Interviewer: The target is a bacterial response regulatory domain-containing protein, with this sequence: MAASTKKILLVEDDRFLRRACEASLRQRGFTVVPAMDGEEGLRLARSETPDLILLDLLMPRLPGIEVLRALKADGATKNIPVLVLSNSSREQDVAEVMELGAVDYWVKANLSLKELSERVVRLLGG

The starting nanobody, numbered sequentially along its chain, is: QVQLVESGGGLAQAGGSLRLSCAASGRTFNIYMMAWFRQPPGKEREFVAAGRWEDGTTYYADSVKGRFTISRDNAKNTVYLQMNSLKPEDTAVYYCAARVLETSGRPRFENYWGQGTQVTVSS

Co-folded model of the target and the binder:
């Protein structure tokens, strides 16, 4: 049995979706650290040392792909698993996400919050 | 811990086909995703295709979509890359990769790579 509560950094700029994901994941027993944009996401990845990062690609100012690139370039964060969440399944985005070393690419439109939290439980053993 | 062996590379003419295979052995229990990458001459390694083990979801790079198909043997830890309508720009060393979920302690993913197989497409 896992000895400690797993911590998830959730990087998502849509307030309603972010709050809903937070609640669903917390209900499953996870600690959730929300980030409202990419810059906050990078800062919190370093300071909170999460077990998993859920990263939205389509964010203003600092796009999620640039956040992913920065996370994998930084020794402090490069080993943290990153799951990309996006409303888009554009092939160029998927290729770049995989090349940068994200764990997977999940299309939000195809997942209920229940399904999302179930997948996270399976990955983290939670 | 996971060993990957690619086969099926070789010479093809433009418009032709090849089928690559990748057999995984060793501690294959926790494979999360199998993928193909390629390295064209003088270029960086690039993504080609991937399949999520759990549900069979597939992903393709734009440059190969519609021409290449990733699939797997339903009883084996083997994935295939069917490459149709080959072009000279498909010339590369093709690598099989496995992303494995390590289950001890905190979650982490390890990447395992094969040695590669050469594909050469002449015009």
């Amino acid at each position: 049995m896992a000895a400690s509560t797993k911590k998830i950094l959730l990087v998502e700029d849509d307030r309603f979706l972010r709050r809903a994901c937070e609640a669903s994941l917390r209900q499953r027993g996870f600690t959730v650290v929300p980030a409202m944009d990419g810059e906050e996401g990078l800062r919190l990845a370093r300071s909170e040392t999460p077990d998993l990062i859920l990263l939205d690609l389509l964010m203003p100012r600092l796009p999620g792909i640039e956040v992913l690139r920065a996370l994998k370039a930084d020794g402090a964060t490069k080993n943290i698993p990153v799951l990309v969440l996006s409303n888009s399944s554009r092939e160029q985005d998927v290729a770049e996400v995989m090349e940068l070393g994200a764990v997977d690419y999940w299309v939000k439109a195809n997942l209920s919050l229940k399904e999302l939290s179930e997948r996270v439980v399976r990955l983290l053993g939670g | 811990q996971v060993q990957l062996v690619e086969s099926g590379g070789g010479l093809a003419q433009a418009g032709g086909s090849l089928r690559l295979s990748c057999a995984a052995s060793g501690r294959t229990f926790n494979i999360y995703m199998m993928a193909w990458f390629r390295q064209p001459p003088g270029k960086e390694r690039e993504f080609v295709a991937a399949g999520r083990w759990e549900d069979g979801t597939t992903y393709y790079a734009d440059s190969v979509k519609g021409r290449f198909t990733i699939s797997r043997d339903n009883a084996k830890n083997t994935v295939y890359l069917q490459m149709n309508s080959l072009k000279p720009e498909d010339t590369a060393v093709y690598y099989c990769a496995a992303r494995v979920l390590e289950t001890s302690g905190r979650p982490r993913f390890e990447n395992y790579w094969g040695q590669g197989t050469q594909v050469t497409v002449s015009s």

Designer: Every structure and outcome here is a computed prediction, not a measurement.

Interviewer: How does N30G+E54S compare with the starting design, our first parent, in predicted affinity?

Designer: It matches it closely, so the parent stays. Position 30 in CDR1 makes no steady contact either way. Ser54 in CDR2 gives up the glutamate's salt bridge to the target's Arg122, which suggests that bridge is dispensable.

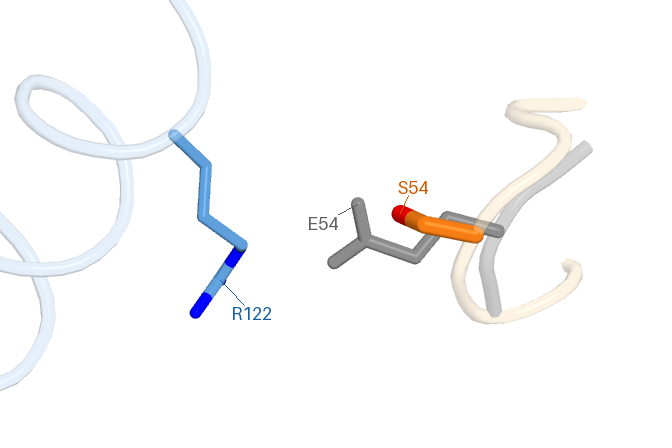
E54S near the target's Arg122, with the old side chain gray, the new one orange and target residues blue. Only one of the repeated predictions is pictured each time, with dashes for its possible hydrogen bonds; a bond that most other predictions lack is treated as absent in the text.

Interviewer: Is complex formation predicted to be favoured or disfavoured by Y32F+R108K?

Designer: Strongly disfavoured, with no reliable pose, so both swaps are dropped. Tyr32 in CDR1 rests against the target's Val103, Asp104 and Leu123 and hydrogen-bonds to Asp104. Phenylalanine lacks the hydroxyl for that bond. This is the likelier cause, since Arg108 in CDR3 has no steady contact.

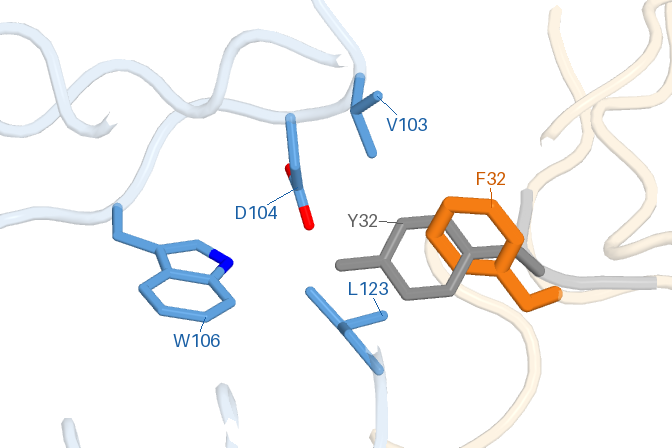
Y32F laid onto the parent's pose, beside the target's Val103, Asp104, Trp106 and Leu123.

Interviewer: Does G105T+R108L reduce the modelled hold on the target?

Designer: No, the hold is about the same, and we keep the parent. In CDR3, Gly105 only grazes the target's Lys6, and neither new side chain finds a lasting partner. The arginine's charge seems unnecessary here.

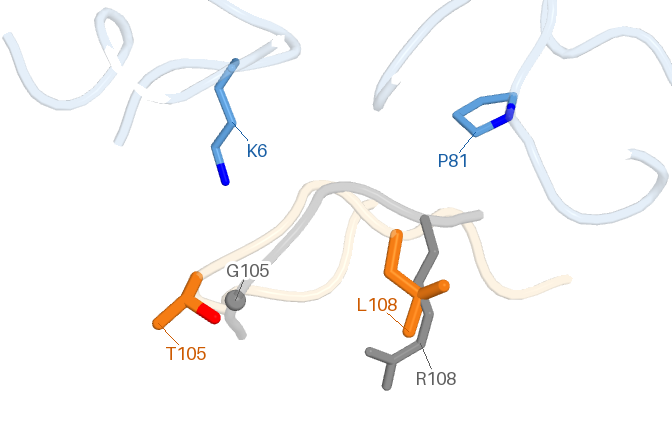
R108L and G105T near the target's Lys6 and Pro81.

Interviewer: Sort Y32M+M33Y by prediction: stronger binder, weaker binder or no change.

Designer: Much weaker, with no convincing pose, so it is set aside. Methionine at 32 has neither tyrosine's ring nor its hydroxyl. Next door, a rigid ring replaces flexible Met33, which lies against the target's Met98 and Asp104. Either swap could be responsible.

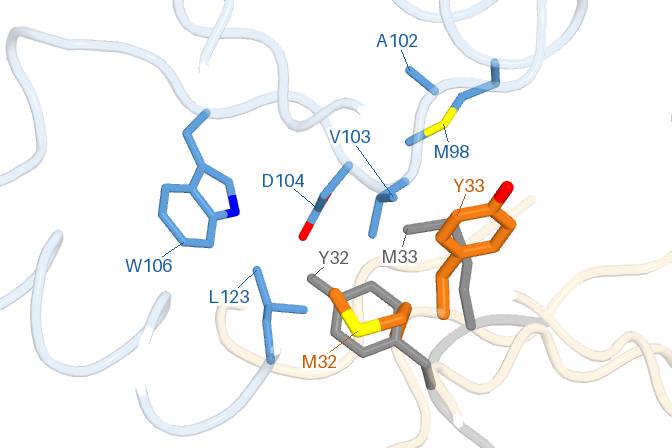
Y32M and M33Y among the target's Met98, Ala102, Val103, Asp104, Trp106 and Leu123.

Interviewer: Is the computed effect of Y32S+Y59L+F109Y on affinity positive, negative or null?

Designer: Strongly negative, and no dependable complex emerges. Tyr59 in CDR2 covers the target's Val94 and Met98 while hydrogen-bonding to Asp104 and the backbone of Tyr105. Leucine cannot make those bonds, and serine at 32 is probably too short to replace the other tyrosine. Phe109 in CDR3, against the target's Pro81 and Val103, changes too, so I cannot apportion blame. The parent stays.

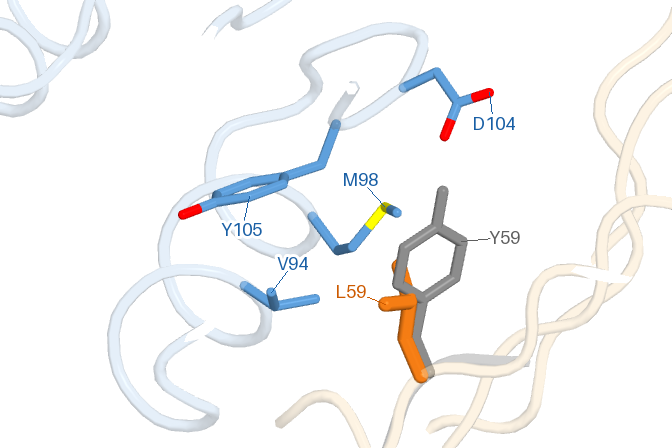
Y59L laid onto the parent's pose, beside the target's Val94, Met98, Asp104 and Tyr105.

Interviewer: Would M33L+E54D+T57I be preferred over the parent for engaging the target?

Designer: No, the parent is predicted to bind far better, and this candidate has no trustworthy pose. Branched leucine may fit poorly where Met33 meets the target's Met98 and Asp104. But Glu54's salt bridge already looks optional and Thr57 in CDR2 has no steady contact, so the contacts hardly explain so large a drop.

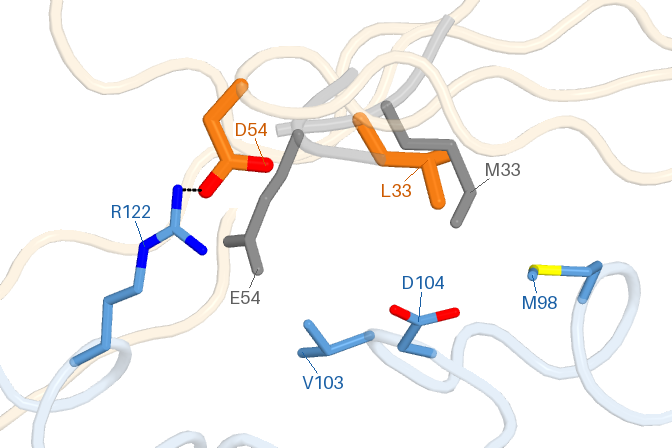
M33L and E54D near the target's Met98, Val103, Asp104 and Arg122.

Interviewer: How does Y32Q+L101N+F109Y compare in predicted affinity?

Designer: It falls far short of the parent and finds no settled pose. Glutamine can hydrogen-bond but lacks Tyr32's flat ring. Asparagine puts a polar group where Leu101 in CDR3 meets the target's Leu123. Both may weaken the packing on that leucine, though the swap at 109 cannot be separated from them.

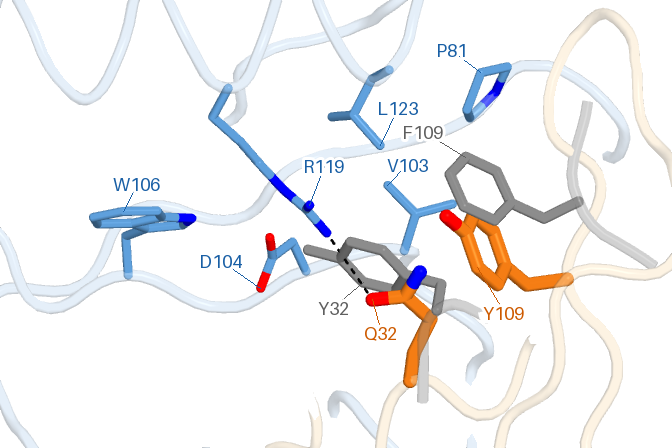
Y32Q and F109Y near the target's Pro81, Val103, Asp104, Trp106, Arg119 and Leu123.

Interviewer: Do the predictions favour or disfavour complex formation with E54P+Y59W+P107K?

Designer: They disfavour it heavily and yield no credible pose, so nothing carries forward. Tryptophan is bulkier than Tyr59 and lacks its hydroxyl. Pro107 in CDR3 nestles against the target's Lys6, Asp51 and Leu124, where lysine would add flexibility and a positive charge. Proline at 54 could also distort CDR2.

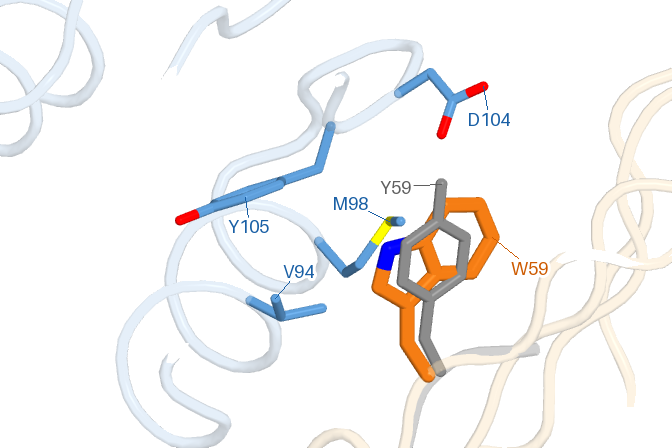
Y59W laid onto the parent's pose, beside the target's Val94, Met98, Asp104 and Tyr105.

Interviewer: Is R52S+L101S+R106V expected to loosen the hold?

Designer: Yes, the predicted hold drops sharply, with no reliable pose, and the parent stays. Serine cannot make the salt bridge from Arg52 in CDR2 to the target's Asp104, and at 101 it offers little to the target's Leu123. Arg106 in CDR3 only brushes the target's Asp51, so I suspect the two serines.

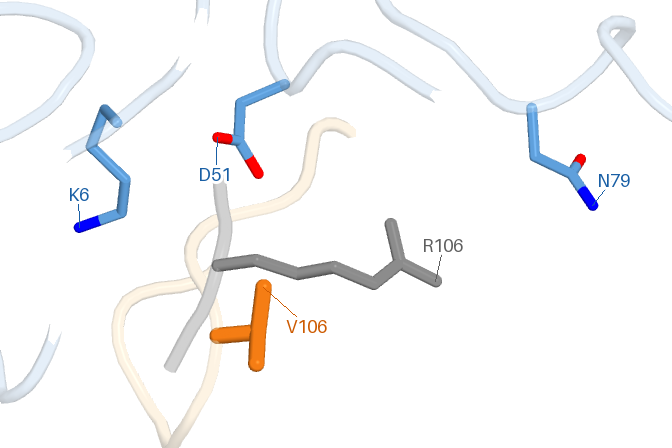
R106V laid onto the parent's pose, near the target's Lys6, Asp51 and Asn79.

Interviewer: Which predicted bin takes D55T+L101Q: stronger, weaker or unchanged?

Designer: Weaker by far, with no convincing pose, so it is dropped. Asp55 in CDR2 has only marginal contact with the target's Arg119. The likelier problem is another polar residue replacing Leu101 against the target's nonpolar Leu123.

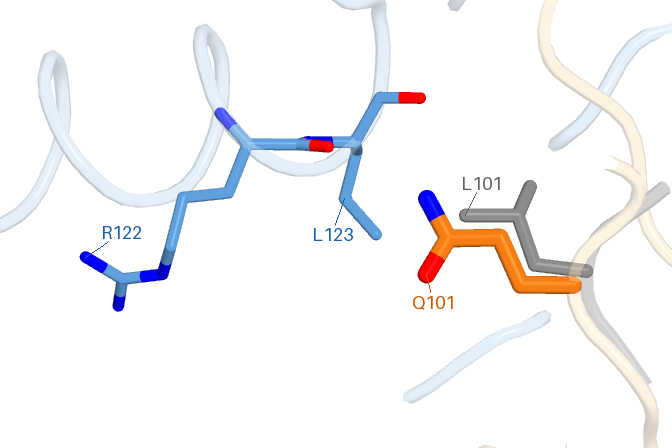
L101Q laid onto the parent's pose, beside the target's Arg122 and Leu123.

Interviewer: Is the modelled effect of F29S+M33T+F109Y positive, negative or null?

Designer: Positive, and this becomes the parent. The pose shifts. Tyr109 keeps the target's Pro81 and Val103, adds Gly101, and forms a backbone-to-backbone hydrogen bond with Asn79. In CDR3, Arg99 gains hydrogen bonds to the backbone of the target's Met98 and Glu99, and Leu101 reaches the target's Pro81.

Meanwhile Thr33 makes no steady contact, and the binder's Tyr32, Phe37 and Phe47 each lose some packing. Position 29 in CDR1 has no steady contact before or after. No single swap can take the credit yet.

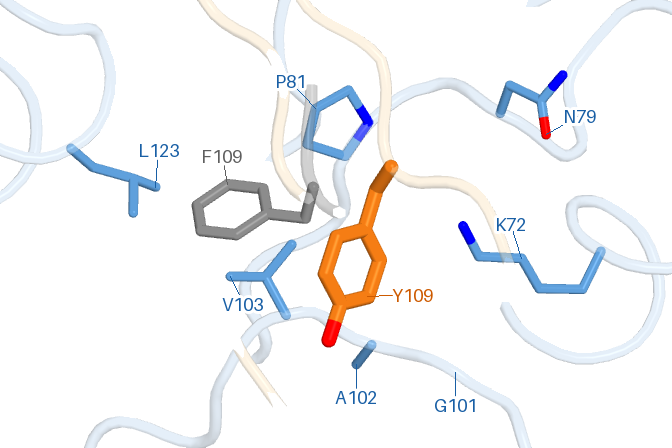
F109Y near the target's Lys72, Asn79, Pro81, Gly101, Ala102, Val103 and Leu123.

Interviewer: Would the predictions prefer T103F+E110N over this parent?

Designer: No, the parent is predicted to bind better. Both swaps sit in CDR3. Phe103 meets the target's Leu124 as the threonine does, and Asn110 trades packing on the target's Asn79 for a hydrogen bond to it. But the binder's Gly105 loses its backbone hydrogen bond to the target's Lys6, and Pro107 leaves the target's Pro81. The swaps may unseat the loop.

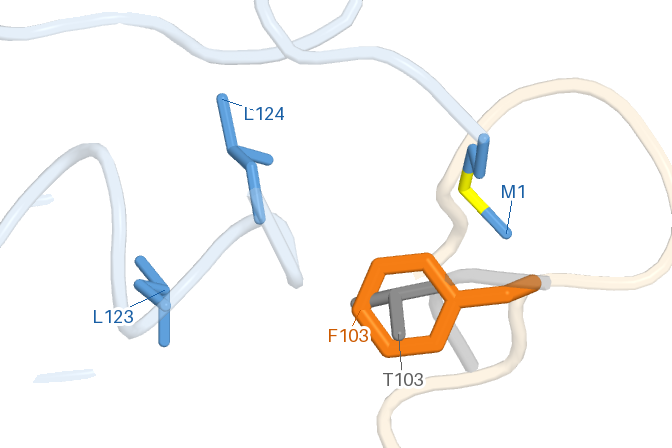
T103F near the target's Met1, Leu123 and Leu124.

Interviewer: How does T33M+Y109F compare with the parent in predicted affinity?

Designer: It outperforms it and takes over as parent. Restored Met33 meets the target's Met98, and Phe109 lies across the target's Pro81, Gly101, Ala102 and Val103. Tyr32 and framework residues Phe37 and Phe47 regain packing on the target's Asp104, Glu99 and Ala95, respectively.

The recently gained hydrogen bonds from binder positions 99 and 109 disappear, as does Glu110's contact with the target's Asn79, so fuller packing seems to outweigh them. Only F29S now differs from the start, which isolates it as helpful, perhaps through the shape of CDR1.

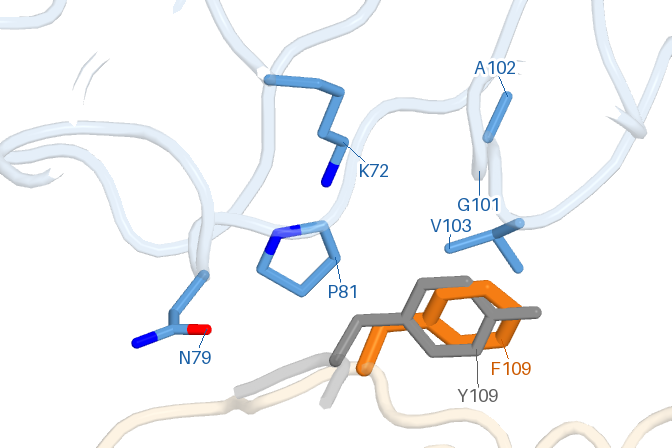
Y109F near the target's Lys72, Asn79, Pro81, Gly101, Ala102 and Val103.

Interviewer: Is modelled complex formation favoured or disfavoured by R52Y+T103W?

Designer: Strongly disfavoured, with no dependable pose, so the parent stays. Tyrosine removes Arg52's charge pairing with the target's Asp104, which may matter more than relieving repulsion from the target's Arg119. Tryptophan could also be too bulky where the binder's Thr103 touches the target's Leu124.

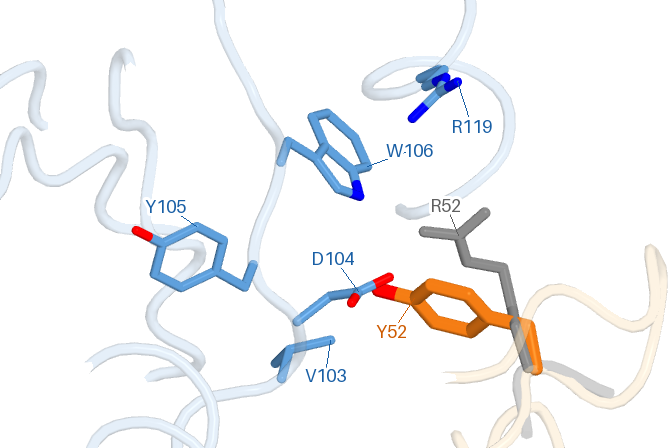
R52Y laid onto the parent's pose, beside the target's Val103, Asp104, Tyr105, Trp106 and Arg119.

Interviewer: Does L101A+R108F+F109T reduce the predicted hold?

Designer: Yes, severely, and no settled pose remains, so we drop it. Shrinking Leu101 and Phe109 probably strips nonpolar cover from the target's Pro81, Val103 and Leu123. A new ring at 108, where arginine only skims the target's Asn79 and Pro81, does not rescue it.

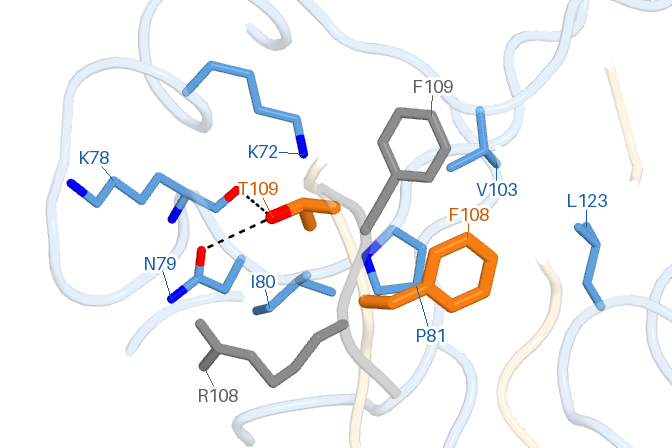
F109T and R108F near the target's Lys72, Lys78, Asn79, Ile80, Pro81, Val103 and Leu123.

Interviewer: Sort Y32M+Y59R+L101F: predicted stronger, weaker or unchanged?

Designer: Much weaker, without a credible pose, and the parent stays. Both tyrosines that hydrogen-bond to the target's Asp104 go at once, and arginine brings charge to the target's nonpolar Val94 and Met98. Phenylalanine keeps position 101 hydrophobic but changes its shape, with an effect I cannot separate out.

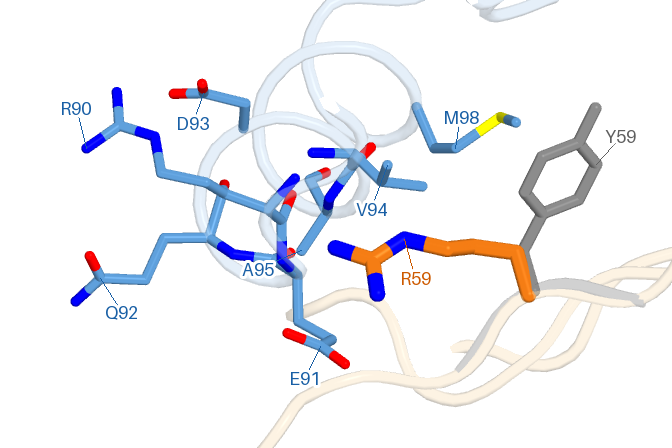
Y59R laid onto the parent's pose, near the target's Arg90 through Ala95 and Met98.

Interviewer: Is the computed effect of W53R+P107I positive, negative or null?

Designer: Negative, so neither swap is kept. Position 53 in CDR2 has no steady contact either way, although neighbouring Glu54 now touches the target's Arg122. Ile107 keeps the target's Leu124 and meets Lys6 but loses Asp51 and Pro81. The binder's Gly105 also loses its bond to that lysine. Proline's rigidity may help hold CDR3 in place.

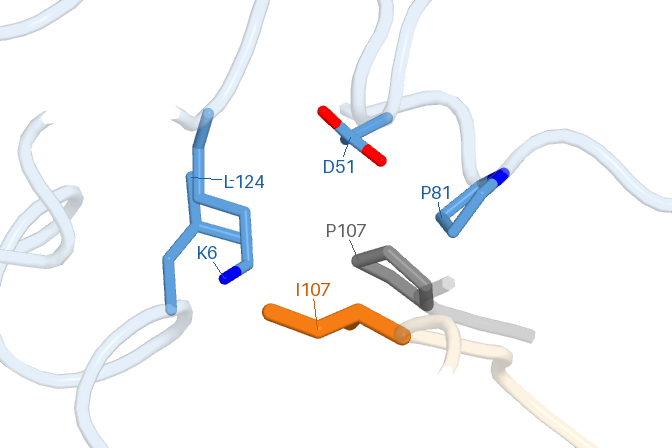
P107I near the target's Lys6, Asp51, Pro81 and Leu124.

Interviewer: Would Y59F+R106S be preferred for engaging the target?

Designer: No, the parent is predicted to bind far better. Phe59 still covers the target's Val94 and Met98 but loses the hydrogen bonds to Asp104 and the Tyr105 backbone. Position 106 is marginal either way. Arg99 gains packing and a hydrogen bond at the target's Val103, but the binder's Leu101, Thr103 and Gly105 each lose a contact. I suspect the missing hydroxyl, though Ser106 could also disturb CDR3.

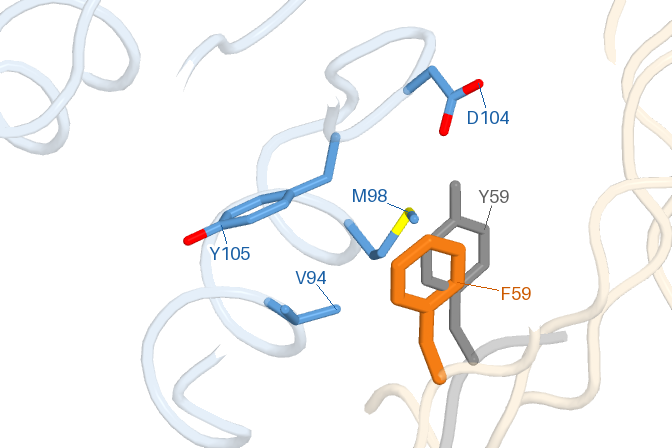
Y59F beside the target's Val94, Met98, Asp104 and Tyr105.

Interviewer: Which design comes out best overall?

Designer: The starting nanobody with F29S alone. It is predicted to bind better than the start, with moderate confidence in its interface. Its sequence is: QVQLVESGGGLAQAGGSLRLSCAASGRTSNIYMMAWFRQPPGKEREFVAAGRWEDGTTYYADSVKGRFTISRDNAKNTVYLQMNSLKPEDTAVYYCAARVLETSGRPRFENYWGQGTQVTVSS

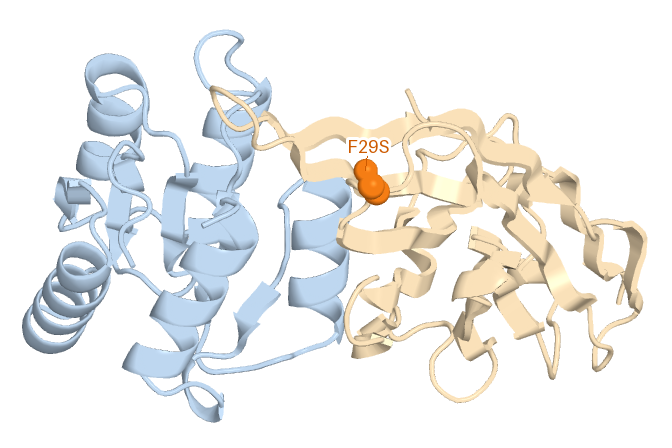
The final complex, with the target pale blue, the binder pale orange and the side chain that differs from the start as orange spheres.

Interviewer: What does this target want from a binder?

Designer: The predictions favour surrounding the target's Asp104 with hydrogen bonds from Tyr32 and Tyr59 and a salt bridge from Arg52. Around that they favour nonpolar packing: Met33, Phe37, Phe47 and Tyr59 on the target's helix from Val94 to Glu99, and Leu101, Pro107 and Phe109 across the target's Pro81, Val103, Leu123 and Leu124. Framework Lys65 pairs with the target's Glu91, though no swap tests it.

On the binder, they favour serine over phenylalanine at 29 and tolerate some change at 30, 54 and 108. They argue against losing either tyrosine's hydroxyl or Arg52's charge, replacing Leu101 or Pro107, adding bulk at 103, or removing the ring at 109. Those warnings come from combined swaps, so each is an inference.